User: The target is a bacterial nucleoid-associated protein, and the binder is a 65-residue minibinder. What is the site like?

Target sequence: MFDKMKQMYQMKKLLEGMTSSEDYKGIKITVNGAMQVVSVQISPQARESKDLEKNMLKSINTAMLNIQKKMQKEMKSGNLNLPSM

Starting binder: SEREALLARAERLYKRIVRLFEMLRNNEDEDEESQKKVAEIYLEIAKLIDELIDVYYRLEELEES

Predicted structure:
Amino acid sequence: MFDKMKQMYQMKKLLEGMTSSEDYKGIKITVNGAMQVVSVQISPQARESKDLEKNMLKSINTAMLNIQKKMQKEMKSGNLNLPSM
Amino acid sequence: SEREALLARAERLYKRIVRLFEMLRNNEDEDEESQKKVAEIYLEIAKLIDELIDVYYRLEELEES
């Protein structure tokens, strides 16, 4: 029981510790393996663009896709200690 | 008892988490619909891990009383 709690906490930390950043048209989005956005940085030039909202949507969606691909790659390569049945 | 109910819940949560990870491990499709499903699975895993940690914490409290 205590060992299982430590295992789940370690898994939570592993997912949260994996990050991917996407810089798209001056918008930098960083996401983690738990599908959380952990930072947003918008350059002054991007902030003044009339396409800001459109570019934000693209940047967020791309960042989410990239972290998913990173996680799948790490699982297939055996670099993650994931539970199995 | 509360302890027995928590143990049963912990077992169900753990098995669900493992099954979801295996679905991710076996997914080879890269099309848009498959990637949306993968995202949903990751979100569910994160939620279930938090729930299971809470269940284990409650079990530890019962054992220390």

Advisor: The site is largely helical and rich in methionine. It takes in the target's N-terminal stretch from Met1 to Leu15, Met35 on a strand, a helix carrying Gln68, Met71, Gln72 and Met75, and the C-terminal tail. The binder meets it with two helices. Every structure and outcome here is computed rather than measured, so the effects are plausible but unverified.

User: Binder Leu52, on the second helix, rests against target Met8. Is complex formation favoured or disfavoured by Leu52→Arg?

Advisor: Disfavoured, in the prediction. The candidate has no reliable placement on the target. A charged side chain probably makes a poor partner for the nonpolar methionine, so the starting binder remains the working design.

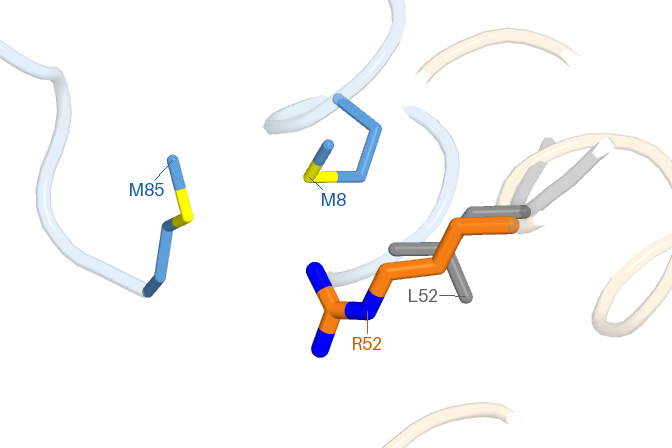
Leu52→Arg beside target Met8 and Met85, with the old side chain gray, the new one orange and target residues blue. Each close-up shows one of several predicted models, with close polar atoms joined by dashes; the text counts only contacts that most of the models share.

User: Binder Ile53 touches target Met8, Tyr9 and Lys12. How does Ile53→His alter recognition of the target?

Advisor: Predicted recognition worsens, and no clear binding arrangement emerges. The flat, polar histidine ring may fit badly where isoleucine supplies a branched hydrocarbon. Ile53 stays.

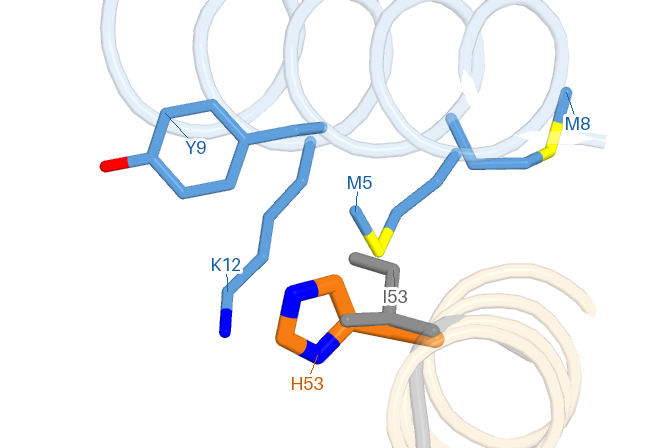
Ile53→His laid onto the working design's pose, with target Met5, Met8, Tyr9 and Lys12.

User: Binder Glu63 lies against target Met1. If Glu63→Lys went in, would the complex be more or less stable?

Advisor: About equally stable, as modelled. The lysine finds no lasting partner, while binder Tyr14 gains a hydrogen bond to the target's Ser84 backbone, and the binder's Ala39 backbone gains another to target Gln68. This end position seems to contribute little, and Glu63 is retained.

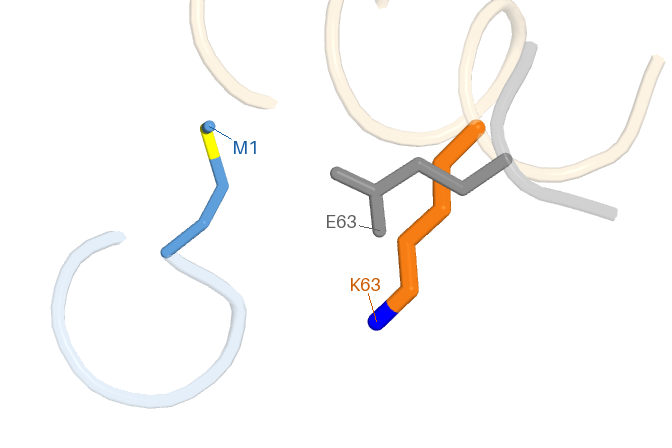
Glu63→Lys with target Met1.

User: Binder Glu22 grazes target Met85, and binder Ile49 meets target Met11 and Lys12. Binder Tyr56 covers target Met1, Lys4 and Met5, with Glu63 also on Met1. Do Glu22→Trp, Ile49→Trp, Tyr56→Leu and Glu63→Met together favour or disfavour complex formation?

Advisor: They are predicted to disfavour it, leaving the binder's position uncertain. Tryptophan may crowd position 49, and leucine may cover less than Tyr56 does, but these effects cannot be separated. None is kept.

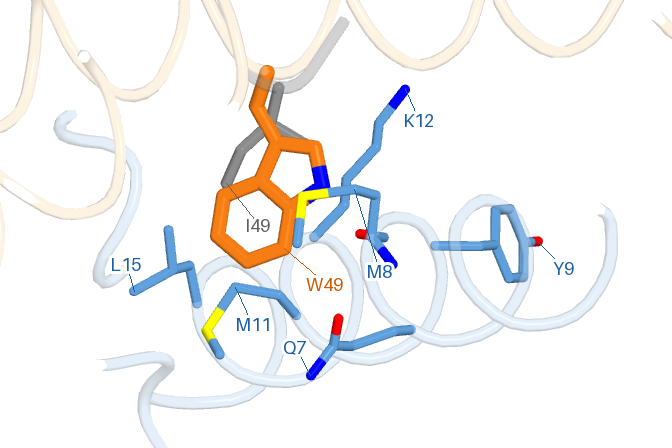
Ile49→Trp laid onto the working design's pose, near target Met8, Met11, Lys12 and Leu15.

User: Binder Arg25, on the first helix, only brushes target Met75, Leu82 and Pro83. How does Arg25→Pro alter recognition?

Advisor: Recognition worsens in the model, with no dependable docked arrangement. Proline lacks the backbone hydrogen that a helix uses for bonding, so it probably distorts this segment. It is dropped.

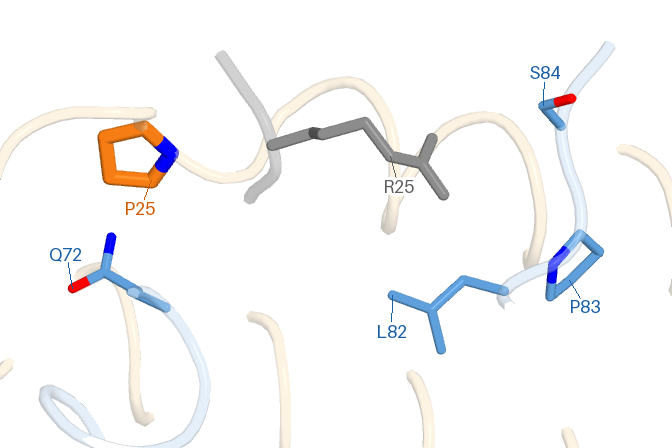
Arg25→Pro laid onto the working design's pose, with target Gln72, Leu82, Pro83 and Ser84.

User: Binder Leu24, Leu43 and Leu59 contact target Met75, Met35 and Met1 respectively, and binder Ile45 just reaches target Leu15. With Leu24→Asn, Leu43→Phe, Ile45→Val and Leu59→Asp, would the complex be more or less stable?

Advisor: Less stable, by prediction, and its contacts cannot be trusted. Putting polar asparagine and charged aspartate against methionines is a plausible cause, though no substitution is isolated. The working design stands.

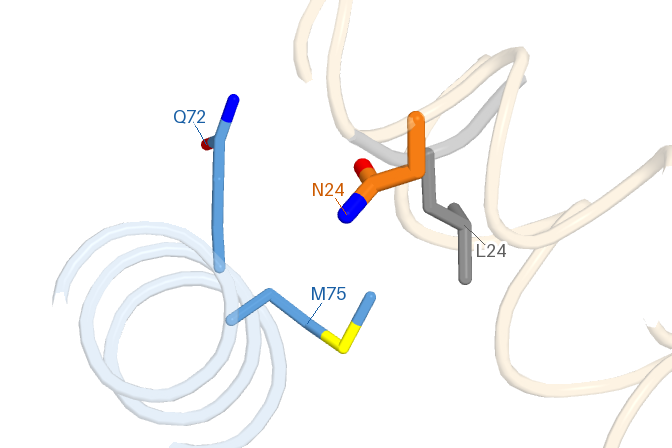
Leu24→Asn with target Gln72 and Met75.

User: Binder Gln35 skims target Leu65, Gln68 and Gln72, and binder Val38 meets that same Gln72. Binder Ile49 still touches target Met11 and Lys12, and Glu63 target Met1. Is formation favoured or disfavoured by Gln35→Leu, Val38→Thr, Ile49→Lys and Glu63→Trp?

Advisor: Strongly disfavoured, as computed, with no settled binding mode. Lysine at position 49 would put a positive charge beside target Lys12, although the other changes may share the blame. All are discarded.

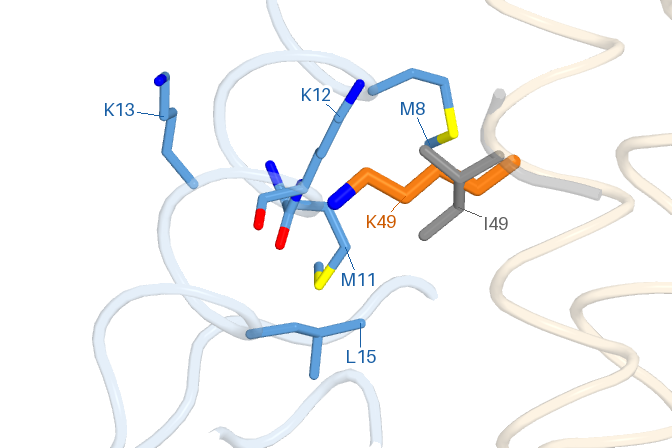
Ile49→Lys laid onto the working design's pose, near target Met8, Met11, Lys12 and Leu15.

User: Binder Tyr42, on the second helix, sits against target Met35 and Met71. How does Tyr42→Phe alter recognition?

Advisor: Predicted recognition improves greatly. The ring keeps those partners and adds target Gln68, Gln72 and Met75. Binder Ile17 and Val18 now meet target Leu82, and binder Tyr14 hydrogen-bonds to the target's Pro83 backbone, though binder Ile49 loses target Met11. Only a hydroxyl is removed, which suggests that this polar group is costly to bury among methionines. Phe42 enters the working design.

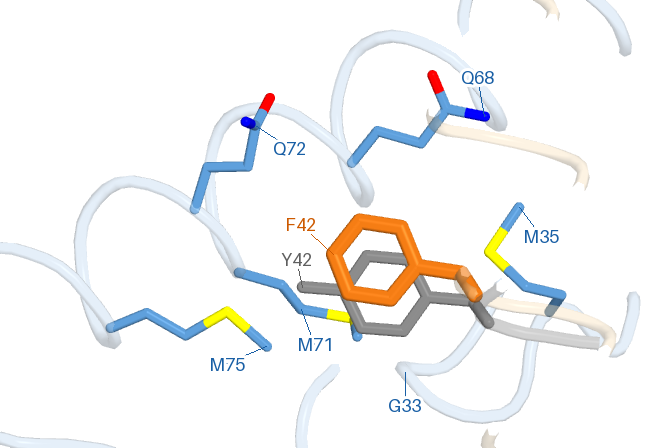
Tyr42→Phe among target Met35, Gln68, Met71, Gln72 and Met75.

User: The backbone of binder loop residue Asn27 now hydrogen-bonds to target Lys76. Binder Val38, Leu52 and Tyr57 touch target Gln68, Met8 and Met5 respectively. Would Asn27→Tyr, Val38→His, Leu52→Arg and Tyr57→Ile make the complex more or less stable?

Advisor: Much less stable, in the model, which cannot place this candidate with confidence. Leu52→Arg is unfavourable alone and probably contributes here. The set is not adopted.

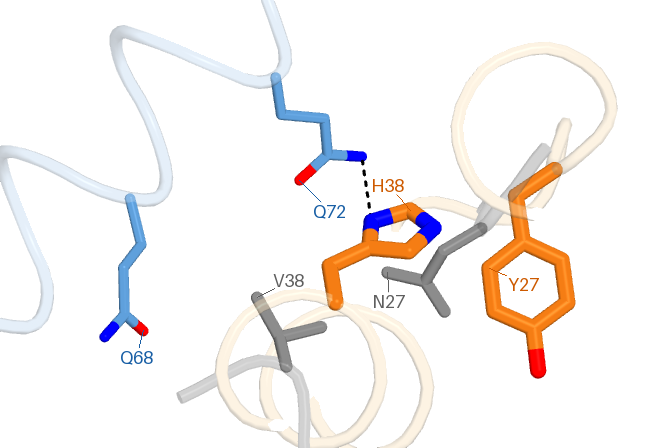
Val38→His and Asn27→Tyr with target Gln68 and Gln72.

User: Binder Ile17 touches target Leu82, Ala39 grazes target Gln68, Asp50 forms a salt bridge with target Lys12, and Leu59 meets target Met1. Is formation favoured or disfavoured by Ile17→Tyr, Ala39→Tyr, Asp50→Asn and Leu59→Ile?

Advisor: Neither; predicted formation is essentially unaffected. Tyr17 reaches target Met8 and Pro83, and Tyr39 spreads over target Met35, Met64 and Gln68. Asn50 holds target Lys12 by a hydrogen bond, and Ile59 keeps target Met1. Binder Tyr14 loses its bond to target Pro83, and binder Val18 shifts off target Leu82. Gains may offset losses, and nothing is carried forward.

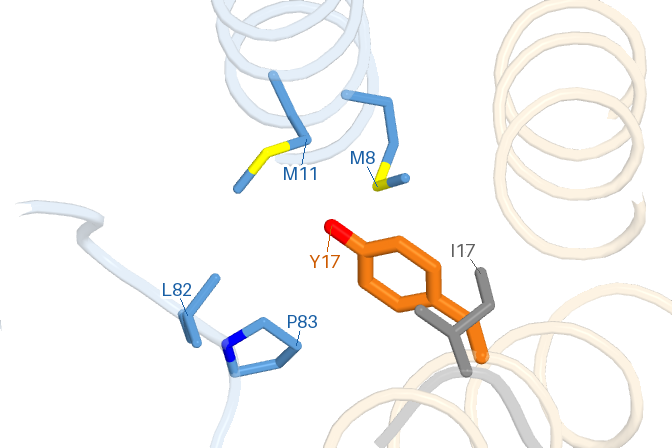
Ile17→Tyr with target Met8, Met11, Leu82 and Pro83.

User: In the working design, Arg25 hydrogen-bonds to target Asn81. How does Arg25→Tyr alter recognition?

Advisor: It is predicted to worsen. The tyrosine leans on target Lys76 and gives up the Asn81 bond. Binder Ile17 and Val18 leave target Leu82, while binder Tyr14 moves its hydrogen bond from target Pro83 to Ser84. A rigid ring here may disturb how the target's tail lies, so Arg25 stays.

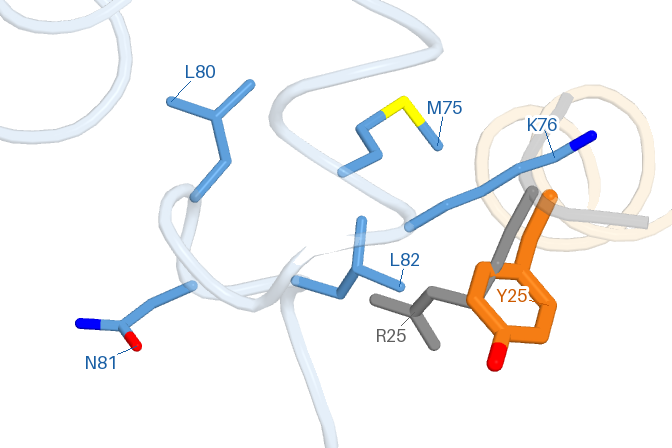
Arg25→Tyr with target Met75, Lys76, Asn81 and Leu82.

User: Binder Leu24 touches target Met75 and bonds through its backbone to target Gln72. Arg25 bonds to target Asn81, loop residue Glu28 forms a salt bridge with target Lys76, and Leu43 meets target Met35. With Leu24→Val, Arg25→Lys, Glu28→Thr and Leu43→Phe, would the complex be more or less stable?

Advisor: More stable, as computed. Val24 keeps leucine's contacts and also nestles against target Gln72, Lys25 lies on target Met75, and Phe43 stays on target Met35. Thr28 hardly reaches target Lys76, and binder Phe21 and Gln35 lose target Leu80 and Leu65 respectively. Better nonpolar fit may outweigh the lost polar bonds, but no single substitution can be credited. All four join the working design.

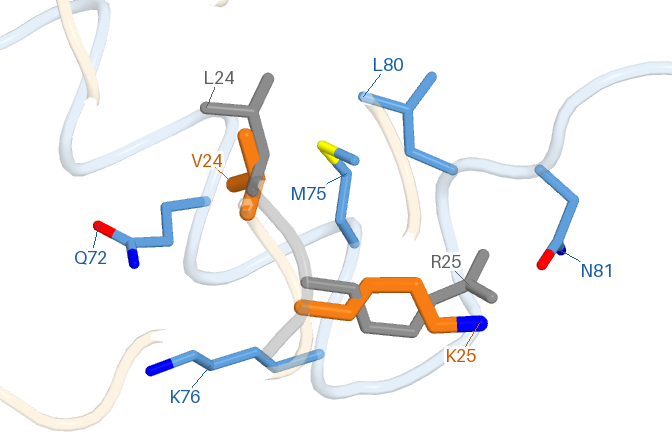
Leu24→Val and Arg25→Lys with target Gln72, Met75, Lys76 and Asn81.

User: Binder Ala39 makes only glancing contact with target Gln68. Is formation favoured or disfavoured by Ala39→Asn?

Advisor: Neither; the prediction is about the same. Asn39 hydrogen-bonds to target Gln68 through both backbone and side chain, binder Asn27 bonds to target Gln72, and binder Phe43 reaches target Met64. The new bonds may simply replace bonds to water. Ala39 remains.

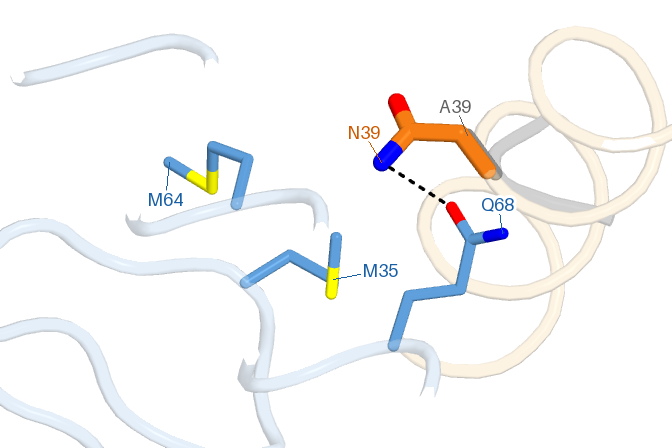
Ala39→Asn with target Met35, Met64 and Gln68.

User: Binder Phe21 spans target Met11, Met75 and Leu82, and Val24 meets target Gln72 and Met75. Binder Leu59 touches target Met1, while Glu60 rests on target Phe2 and bonds to its backbone. How do Phe21→Ile, Val24→Ile, Leu59→Phe and Glu60→Asp alter recognition?

Advisor: Modelled recognition worsens sharply. Ile21 no longer reaches target Met11, and binder Tyr56 loses target Met85. The other substituted residues keep their partners, with Asp60 adding target Met1. Losing a ring that bridges separate parts of the target is a likely cause, though it is not tested alone. The candidate is set aside.

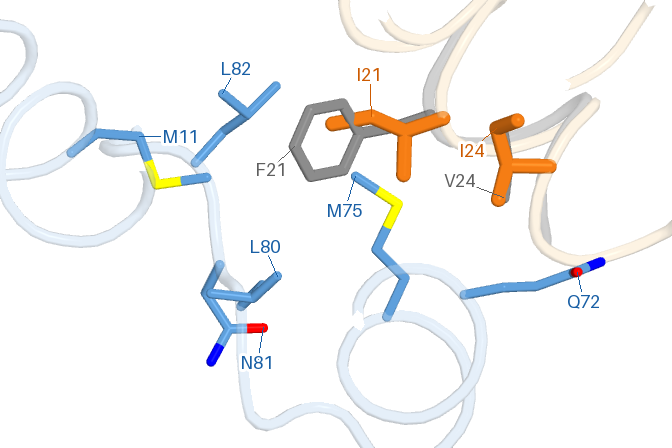
Phe21→Ile and Val24→Ile with target Met11, Gln72, Met75 and Leu82.

User: Binder Glu60 still lies on target Phe2 and bonds to its backbone. If Glu60→Gly went in, would the complex be more or less stable?

Advisor: More stable, by prediction. Glycine scarcely contacts target Met1 and Phe2, but binder Tyr57 gains target Phe2, binder Ile53 gains target Met5, and binder Glu63 bonds to the target's Met1 backbone. Removing the side chain may let the target's N-terminus settle closer. Gly60 is carried forward.

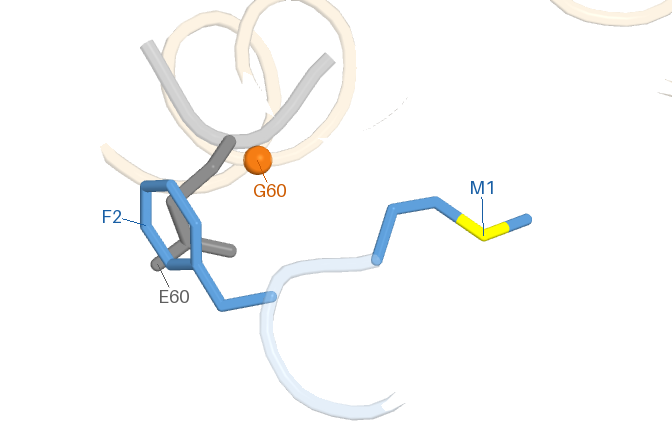
Glu60→Gly with target Met1 and Phe2.

User: Binder Val55 has no persistent contact with the target. Is formation favoured or disfavoured by Val55→Ala?

Advisor: Neither; computed formation is about the same. Alanine also lacks a steady partner, so the position probably lies outside the interface. Val55 stays.

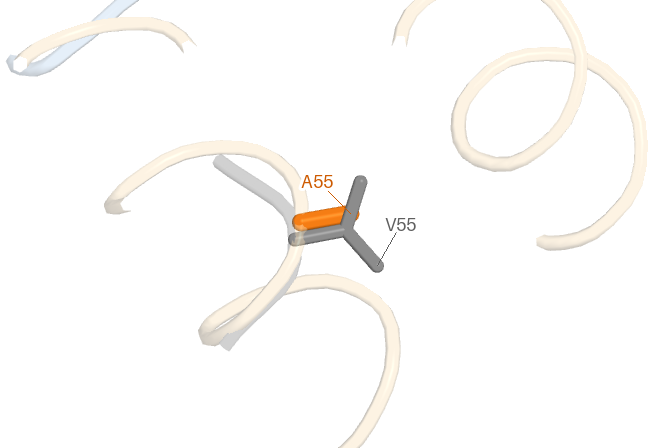
Val55→Ala, with no target residue close enough to be drawn.

User: Binder Phe42 contacts target Met35, Gln68, Met71 and Met75. How does Phe42→Tyr alter recognition?

Advisor: Predicted recognition worsens greatly. Tyrosine has the same neighbours, so the local contacts alone do not explain it. Further off, binder Ile17 and Val18 lose target Leu82, and binder Tyr14 switches its bond from target Pro83 to Ser84. This mirrors Tyr42→Phe and supports the inference that the hydroxyl is poorly accommodated. Phe42 is kept.

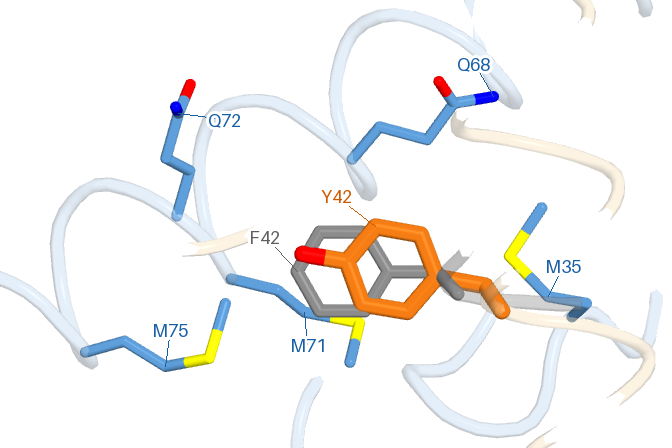
Phe42→Tyr among target Met35, Gln68, Met71, Gln72 and Met75.

User: Which design comes out best overall?

Advisor: The one carrying Leu24→Val, Arg25→Lys, Glu28→Thr, Tyr42→Phe, Leu43→Phe and Glu60→Gly. It is predicted to be far better than the starting binder, and its interface is modelled with confidence.

Final binder: SEREALLARAERLYKRIVRLFEMVKNNTDEDEESQKKVAEIFFEIAKLIDELIDVYYRLGELEES

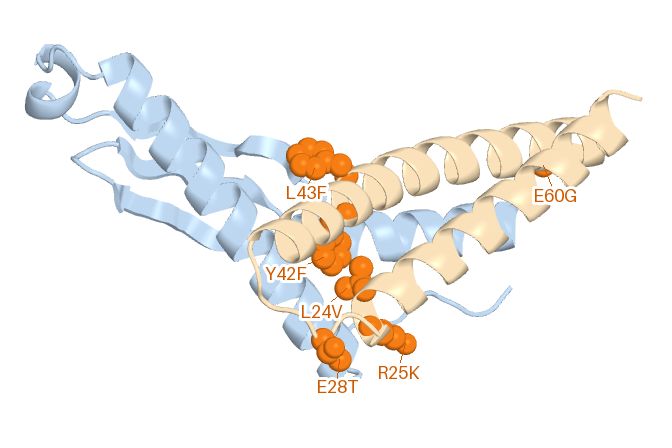
The whole final complex, with the target pale blue, the binder pale orange and side chains that differ from the start as orange spheres.

User: What does this target want from a binder?

Advisor: The predictions favour nonpolar surfaces against its methionines. The clearest preference is for phenylalanine over tyrosine at binder position 42, facing target Met35, Met71 and Met75. Further along that helix, binder Ile49, Leu52, Ile53 and Tyr56 surround target Met8, while Asp50 pairs with target Lys12. Glycine is preferred to glutamate at position 60, apparently making room for the target's N-terminus.

On the binder's first helix, the favoured arrangement has aromatic Phe21 bridging target Met11, Met75 and Leu82, with binder Tyr14, Ile17 and Val18 holding the target's tail. Binder Val24, Lys25, Thr28 and Phe43 are supported only as a group.

The predictions argue against arginine at binder position 52, histidine at 53, and proline or tyrosine at 25. Less directly, they disfavour lysine or tryptophan at 49 and losing the ring at 21. Extra hydrogen bonds at position 39 bring no clear computed gain, so added contacts alone are a poor guide.